Q: How does a nanobody grip a site made mostly of loops, where charged side chains mix with tyrosines and every polar group buried must give up water? The target is an SH3 domain-containing protein from Actinomadura.

Target sequence: MRSTIRTGIALSISGLATGGLALLAPASEAQVTTAPTSVAVAQRPPVCRYTVEARHGLHVRQKPGGRILGVLPNGKIIFADCRATHGWVQLRGGVKQKFVGKYVAHRYLARY

Starting nanobody: QVQLVESGGGLVQAGGSLRLACIASGRTISGYRMAWFRQAPGKEREFVAAIGAFNDIAYYGESVKGRFTISRDNAKNTVYLQMNRLKPEDTAVYFCAASRRPGGSPGEPEDADFWGQGTQVTVSS

Here is the predicted structure of the unmutated complex.
Amino acid sequence: MRSTIRTGIALSISGLATGGLALLAPASEAQVTTAPTSVAVAQRPPVCRYTVEARHGLHVRQKPGGRILGVLPNGKIIFADCRATHGWVQLRGGVKQKFVGKYVAHRYLARY
Amino acid sequence: QVQLVESGGGLVQAGGSLRLACIASGRTISGYRMAWFRQAPGKEREFVAAIGAFNDIAYYGESVKGRFTISRDNAKNTVYLQMNRLKPEDTAVYFCAASRRPGGSPGEPEDADFWGQGTQVTVSS
């Protein structure tokens, strides 16, 4: 039974492996414990899959009705909150990271 | 406003193919989400397929995915439903529908603003 334990690799590695290594898992743990969990005490809002249905694209805004940050093309598949607030939803996925948490008008999103 | 007339229904053996057409008049369909629904006797209307407004993104009901194909020809103001590998369970009246509003829920009949009269498809075993 040789080499078997070189598994360390799996651990580790890569960089990871260095002796007990990366079992500095604590670091990871610290990242997890704070923001999202606290916010989710009331449970995370459900996220839905949508296709953009806007002839000229759909504006991404800093706030509901606010400054335009960019445009999502017609036909793009995106993920956003299932429930709109006063006609707006926050983007959650399928978009550039800088648009996550930003707003689009819900009426131009086809849920499917 | 827009009138929808379906055609191409009929009797076909299981495993066969059929192509439905929905011809629109009164207005062009280029800005409408077009859809097919079907209704078997004693059952609720079921979503079959839709093709998006201003694009050709297609949506399919789970029971027909991989067997049916929706397409649009704006020059002929017509939407097609190609139905392959038909099963007895596909027997129904097939309705063409059009939605003027963007967004909503493509698989929901309530999102449709205009309906055709329907065409019967019967798949024999």
């Amino acid at each position: 039974m040789r080499s078997t334990i070189r598994t360390g690799i799996a651990l580790s590695i890569s960089g990871l492996a260095t002796g007990g290594l990366a079992l500095l898992a604590p670091a990871s743990e610290a990242q997890v414990t704070t923001a999202p969990t606290s916010v989710a005490v009331a449970q995370r809002p459900p996220v839905c899959r949508y296709t953009v249905e806007a002839r000229h694209g759909l504006h991404v805004r800093q706030k509901p009705g606010g400054r335009i940050l960019g445009v999502l093309p017609n036909g793009k598949i995106i993920f956003a909150d299932c429930r709109a607030t006063h006609g707006w939803v926050q983007l959650r996925g399928g978009v550039k990271q800088k648009f996550v948490g930003k707003y689009v008008a819900h009426r131009y999103l086809a849920r499917y | 406003q827009v009138q929808l007339v379906e055609s191409g229904g009929g009797l076909v053996q299981a495993g066969g193919s059929l192509r439905l057409a929905c011809i629109a008049s009164g207005r062009t369909i280029s800005g409408y989400r077009m859809a097919w629904f079907r209704q078997a006797p004693g059952k609720e209307r079921e979503f079959v397929a839709a093709i998006g407004a201003f694009n050709d993104i297609a949506y399919y009901g789970e029971s027909v995915k991989g067997r049916f194909t929706i397409s649009r020809d704006n020059a002929k103001n017509t939407v097609y439903l190609q139905m392959n590998r038909l099963k007895p369970e596909d027997t129904a009246v097939y309705f063409c529908a059009a939605s003027r509003r963007p967004g909503g829920s493509p698989g929901e009949p309530e999102d449709a603003d205009f309906w055709g009269q329907g065409t019967q498809v019967t798949v024999s075993s």

A: It needs a matching shape and partners to replace that water. All structures and outcomes here are model predictions, not experimental results. Numbering is sequential along each chain, following no antibody scheme. Each trial makes one substitution in the baseline, the best binder so far.

Q: Is binding worse or better with G107->N, in CDR3?

A: Neither; predicted binding is about unchanged, so the starting design remains the baseline. Neither version has a reliable placement on the target, leaving no contacts to compare.

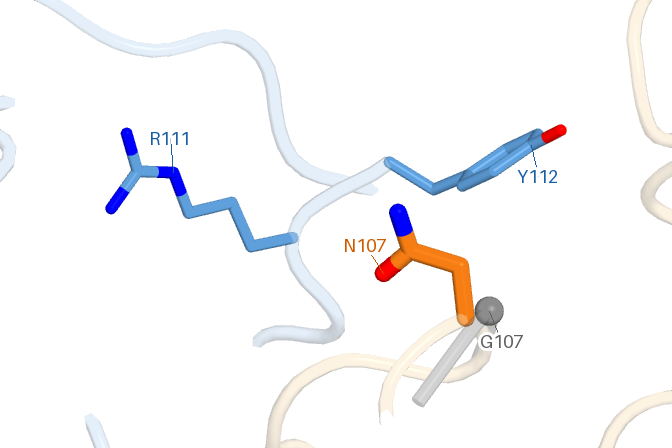
G107->N near target R111 and Y112, with old side chains gray, new ones orange and target residues blue. Throughout, dashed lines are the polar contacts of just the one model drawn; the text goes by what most predictions agree on, which may be fewer bonds.

Q: Would the binder hold on more firmly with S105->F, also in CDR3?

A: No, less firmly, by prediction, and serine stays. The binder still lacks a dependable pose, so contacts cannot explain the decline.

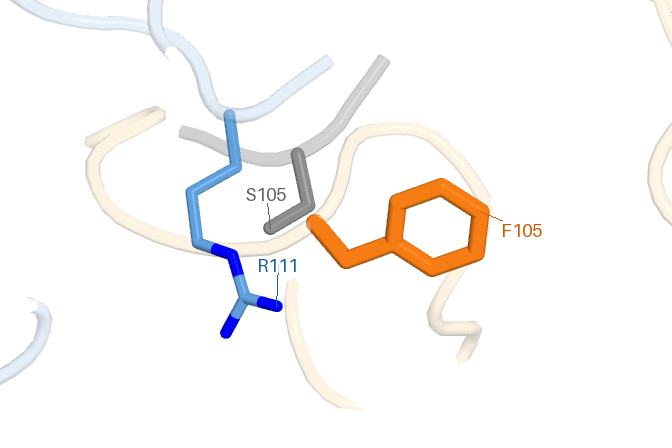
S105->F near target R111.

Q: Tell me whether N55->V, in CDR2, affects binding.

A: It seems to: predicted binding improves, and this becomes the baseline. A definite pose emerges, with valine against target E53 and R55. Its nonpolar surface may suit the hydrocarbon stems of those charged side chains.

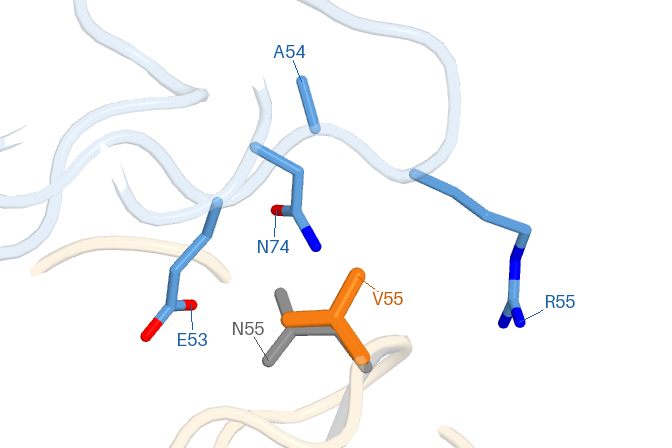
N55->V near target E53, A54, R55 and N74, with the old binder overlaid on the new pose.

Q: Is binding gained or reduced with G103->M, in CDR3?

A: Greatly reduced in the prediction, so glycine stays. It grazes target R107, L109 and A110, whereas the methionine variant has no reliable pose. There is probably too little room for a long side chain.

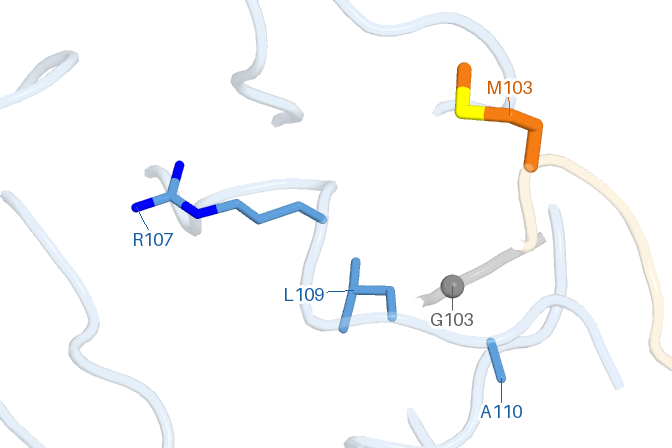
G103->M overlaid on the earlier pose, near target R107, L109 and A110.

Q: With A53->R, in CDR2, is binding tightened or loosened?

A: Tightened, the prediction suggests, and arginine is carried forward. Alanine only brushes target E53; arginine hydrogen-bonds to it through the backbone, despite lying near the similarly charged target R107.

Binder F54 now meets target Y108, binder P102 meets target R107, and binder G103 forms a backbone hydrogen bond with target H106, while binder I57 leaves target T51. Better seating of both loops may outweigh the repulsion.

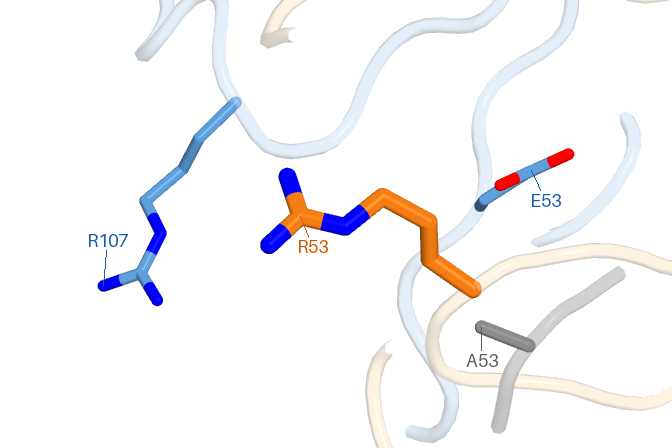
A53->R near target E53 and R107.

Q: If we introduce V55->G, should we expect the binder to improve?

A: Yes, improvement is expected, and glycine joins the baseline. Valine's packing against target E53, A54, R55 and N74 gives way to a hydrogen bond from glycine's backbone to N74. Binder I57 gains contact with target N74 and G75, although binder S105 loses its hydrogen bond to the backbone of target R111. Removing the side chain plausibly lets CDR2 settle closer.

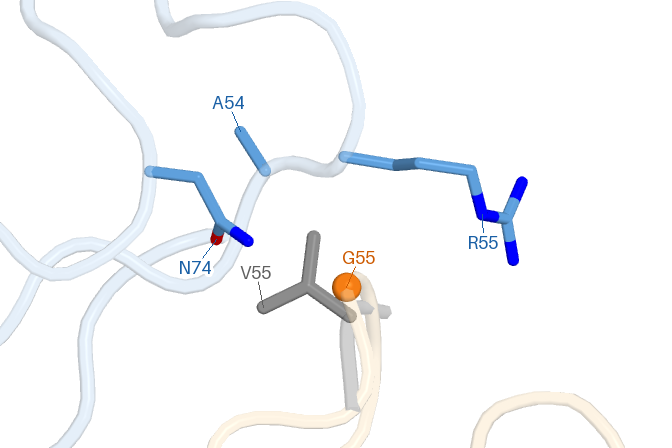
V55->G near target A54, R55 and N74, with the old binder overlaid on the new pose.

Q: Is binding worse or better with S105->D?

A: Neither, as modelled, and the baseline stands. Serine skims target R111, and aspartate rests more fully against it, but their opposite charges produce no evident salt bridge.

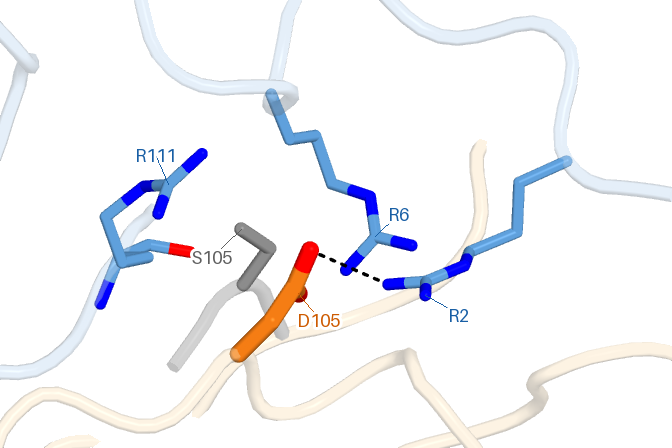
S105->D near target R2, R6 and R111.

Q: Would G104->R, in CDR3, give a firmer hold?

A: No, a weaker one is predicted, so glycine stays. Both residues form a backbone-to-backbone hydrogen bond with target R111. Binder F54 and Y59 gain packing against target E53, but binder P102 loses target H106 and binder P106 loses target A110. Arginine may unseat the neighboring prolines.

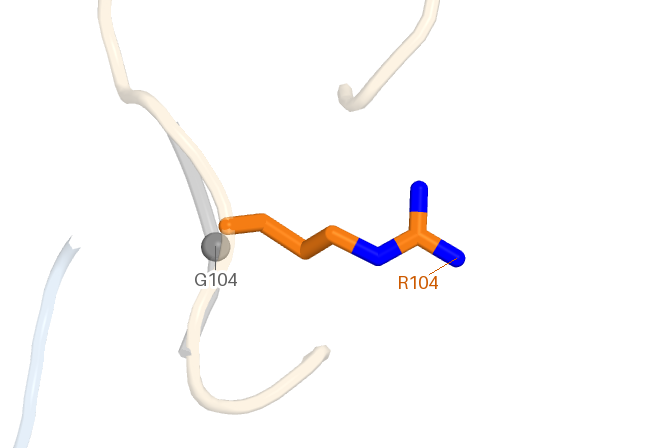
G104->R, with no target residue close enough to draw.

Q: Tell me whether G107->N affects binding on the present baseline.

A: It seems to: modelled binding improves, and asparagine is kept. Glycine hardly reaches target Y112, while asparagine lies against it. The substitution that was neutral earlier probably helps now because the loop has a settled position.

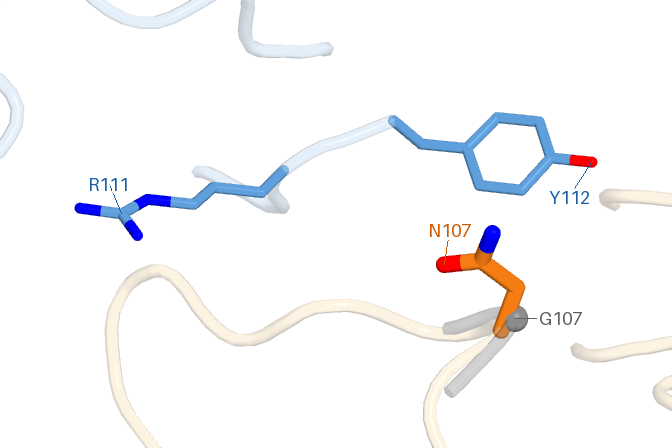
G107->N near target R111 and Y112.

Q: Is binding gained or reduced with F54->M, in CDR2?

A: Sharply reduced, by prediction, so phenylalanine stays. It contacts target R107 and Y108, while methionine retains only Y108. An aromatic face can attract arginine's flat, positive end, and a flexible chain is probably a poor replacement.

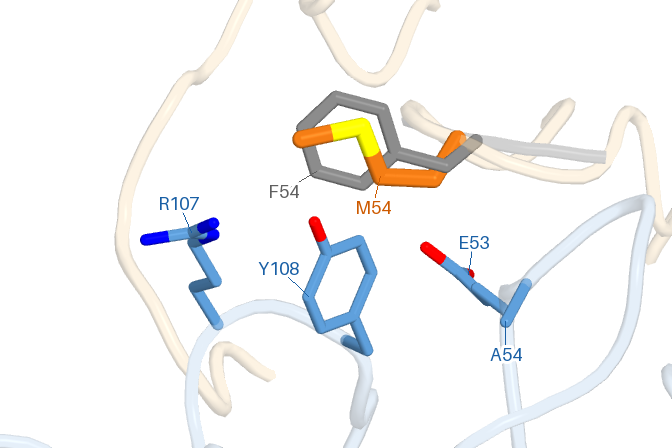
F54->M near target E53, A54, R107 and Y108.

Q: With I57->V, in CDR2, is binding tightened or loosened?

A: Seemingly neither in the prediction, and isoleucine remains. Valine, one carbon smaller, keeps contact with target E53 but loses N74 and G75, suggesting that those two contacts contribute little.

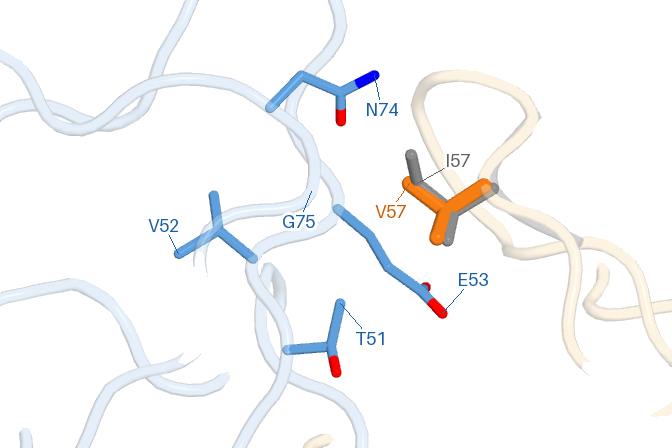
I57->V near target E53, N74 and G75.

Q: Should we expect improvement from P102->S, in CDR3?

A: No, expect no meaningful change; proline stays. It rests against target H106 and R107. Serine keeps the R107 packing and hydrogen-bonds to both backbones and to the H106 side chain. Those bonds may only repay the loss of water and of proline's rigidity.

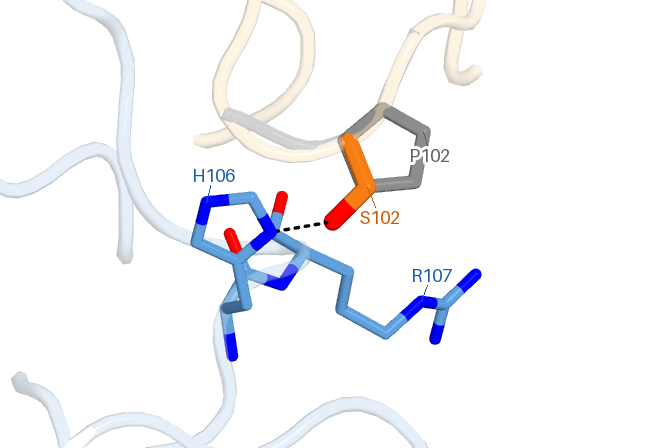
P102->S near target H106 and R107.

Q: Is binding worse or better with G55->T?

A: Worse, as computed, so glycine stays. Threonine touches target E53, A54, R55 and N74, but the backbone hydrogen bond to N74 disappears, and binder I57 loses target G75. Like valine, this branched residue probably holds the loop farther out than glycine does.

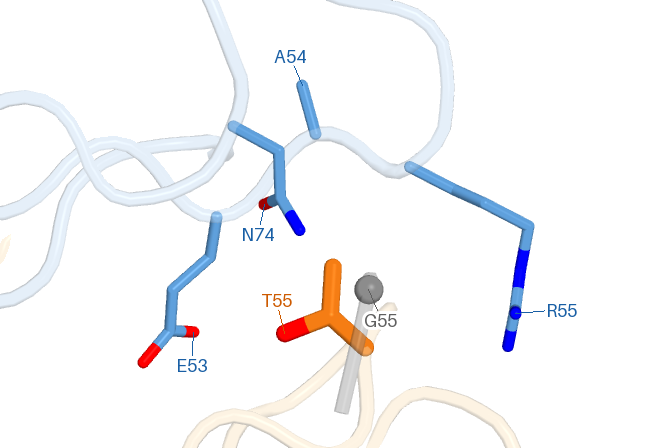
G55->T near target E53, A54, R55 and N74.

Q: Would the binder hold on more firmly with G104->D?

A: No, less firmly in the prediction, and the baseline stands. The backbone bond to target R111 survives. Binder R53 and S105 even gain hydrogen bonds to the backbones of target R107 and R111, respectively, and binder F54 meets target E53. These contacts don't explain the decline.

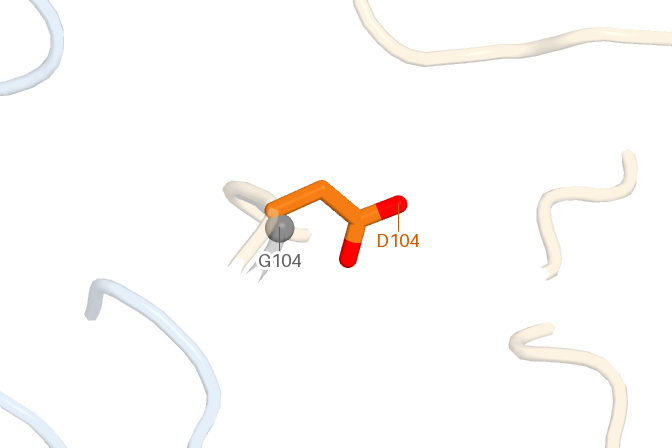
G104->D, with no target residue close enough to draw.

Q: Tell me whether E108->L, in CDR3, affects binding.

A: It doesn't appear to in the model, so glutamate remains. Neither residue touches the target consistently, which may be why removing the charge matters little.

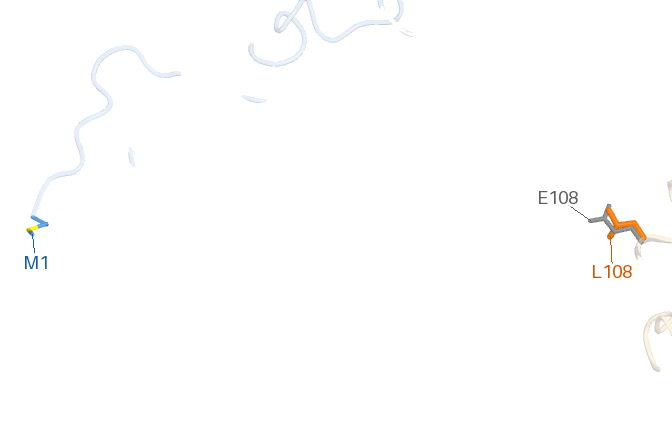
E108->L shown with target M1.

Q: Is binding gained or reduced with P106->R, in CDR3?

A: Predicted binding is greatly reduced, and proline stays. It sits against target A110 and Y112; with arginine, the binder's placement becomes uncertain. The compact ring likely supplies both a close fit and a constraint on loop shape.

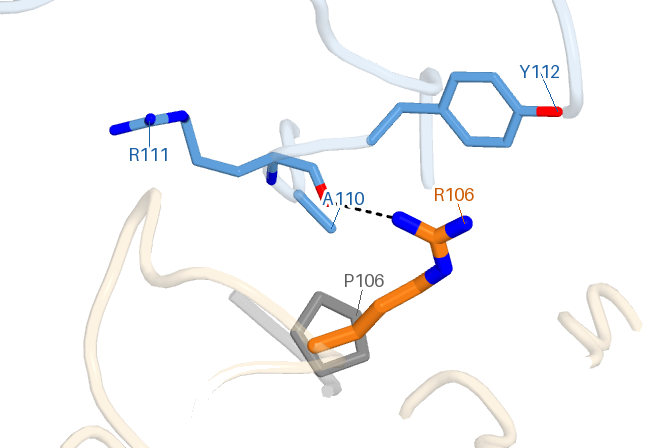
P106->R near target A110, R111 and Y112.

Q: Now that the binder carries N107, does G104->R tighten or loosen binding?

A: It loosens predicted binding severely, so glycine stays. The backbone bond to target R111 persists, and the same three contacts appear as with aspartate. However, binder P102 again loses target H106, and binder P106 loses target A110. Since both charges fare poorly, glycine's small size or backbone freedom probably matters here.

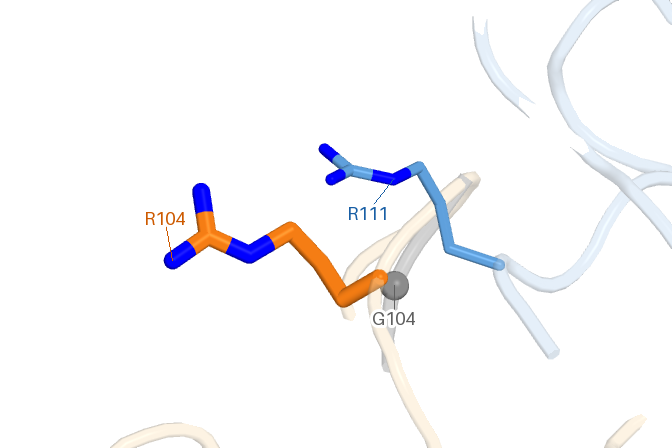
G104->R near target R111.

Q: If we introduce I57->G, should we expect improvement?

A: No, expect a steep decline; isoleucine stays. It contacts target E53, N74 and G75, whereas glycine leaves the binder without a trustworthy pose. Given that valine is tolerated, some nonpolar bulk against target E53 seems necessary.

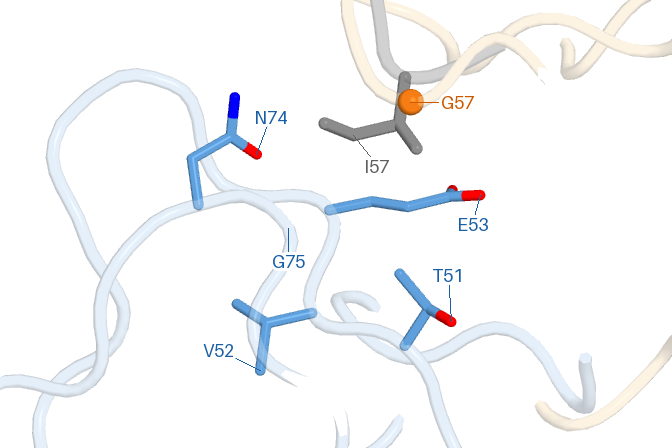
I57->G overlaid on the earlier pose, near target E53, N74 and G75.

Q: Which design is best overall?

A: The one carrying A53->R, N55->G (by way of valine) and G107->N. Its predicted binding is far better than the starting design's, and its interface is modelled with confidence.

Final sequence: QVQLVESGGGLVQAGGSLRLACIASGRTISGYRMAWFRQAPGKEREFVAAIGRFGDIAYYGESVKGRFTISRDNAKNTVYLQMNRLKPEDTAVYFCAASRRPGGSPNEPEDADFWGQGTQVTVSS

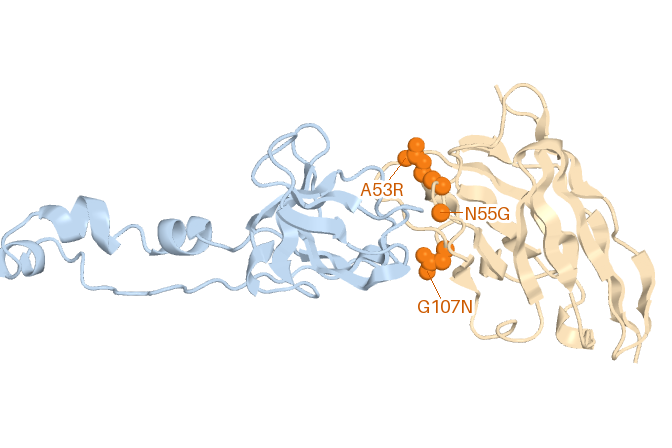
The final complex, with the target pale blue, the binder pale orange and side chains that differ from the start as orange spheres.

Q: What does this target want from a binder?

A: In CDR2, the predictions favor arginine at 53, an aromatic ring at 54 against target R107 and Y108, glycine at 55 bonding to target N74, and a branched nonpolar residue at 57. Binder D56 forms a salt bridge with target R55, binder Y59 hydrogen-bonds to target E53, and binder F47, Y59 and Y60 contact target Y112, though no trial tests these.

In CDR3, they favor glycines at 103 and 104, whose backbones pair with those of target H106, L109 and R111, followed by proline at 106 and asparagine at 107 against target Y112. The binder tolerates serine at 102, aspartate at 105 and leucine at 108.

They argue against adding side chains at 55, 103 or 104, replacing the rings at 54 or 106 with flexible chains, and stripping the side chain from 57. Extra contacts alone do not ensure better predicted binding; keeping both loops closely seated appears to matter more.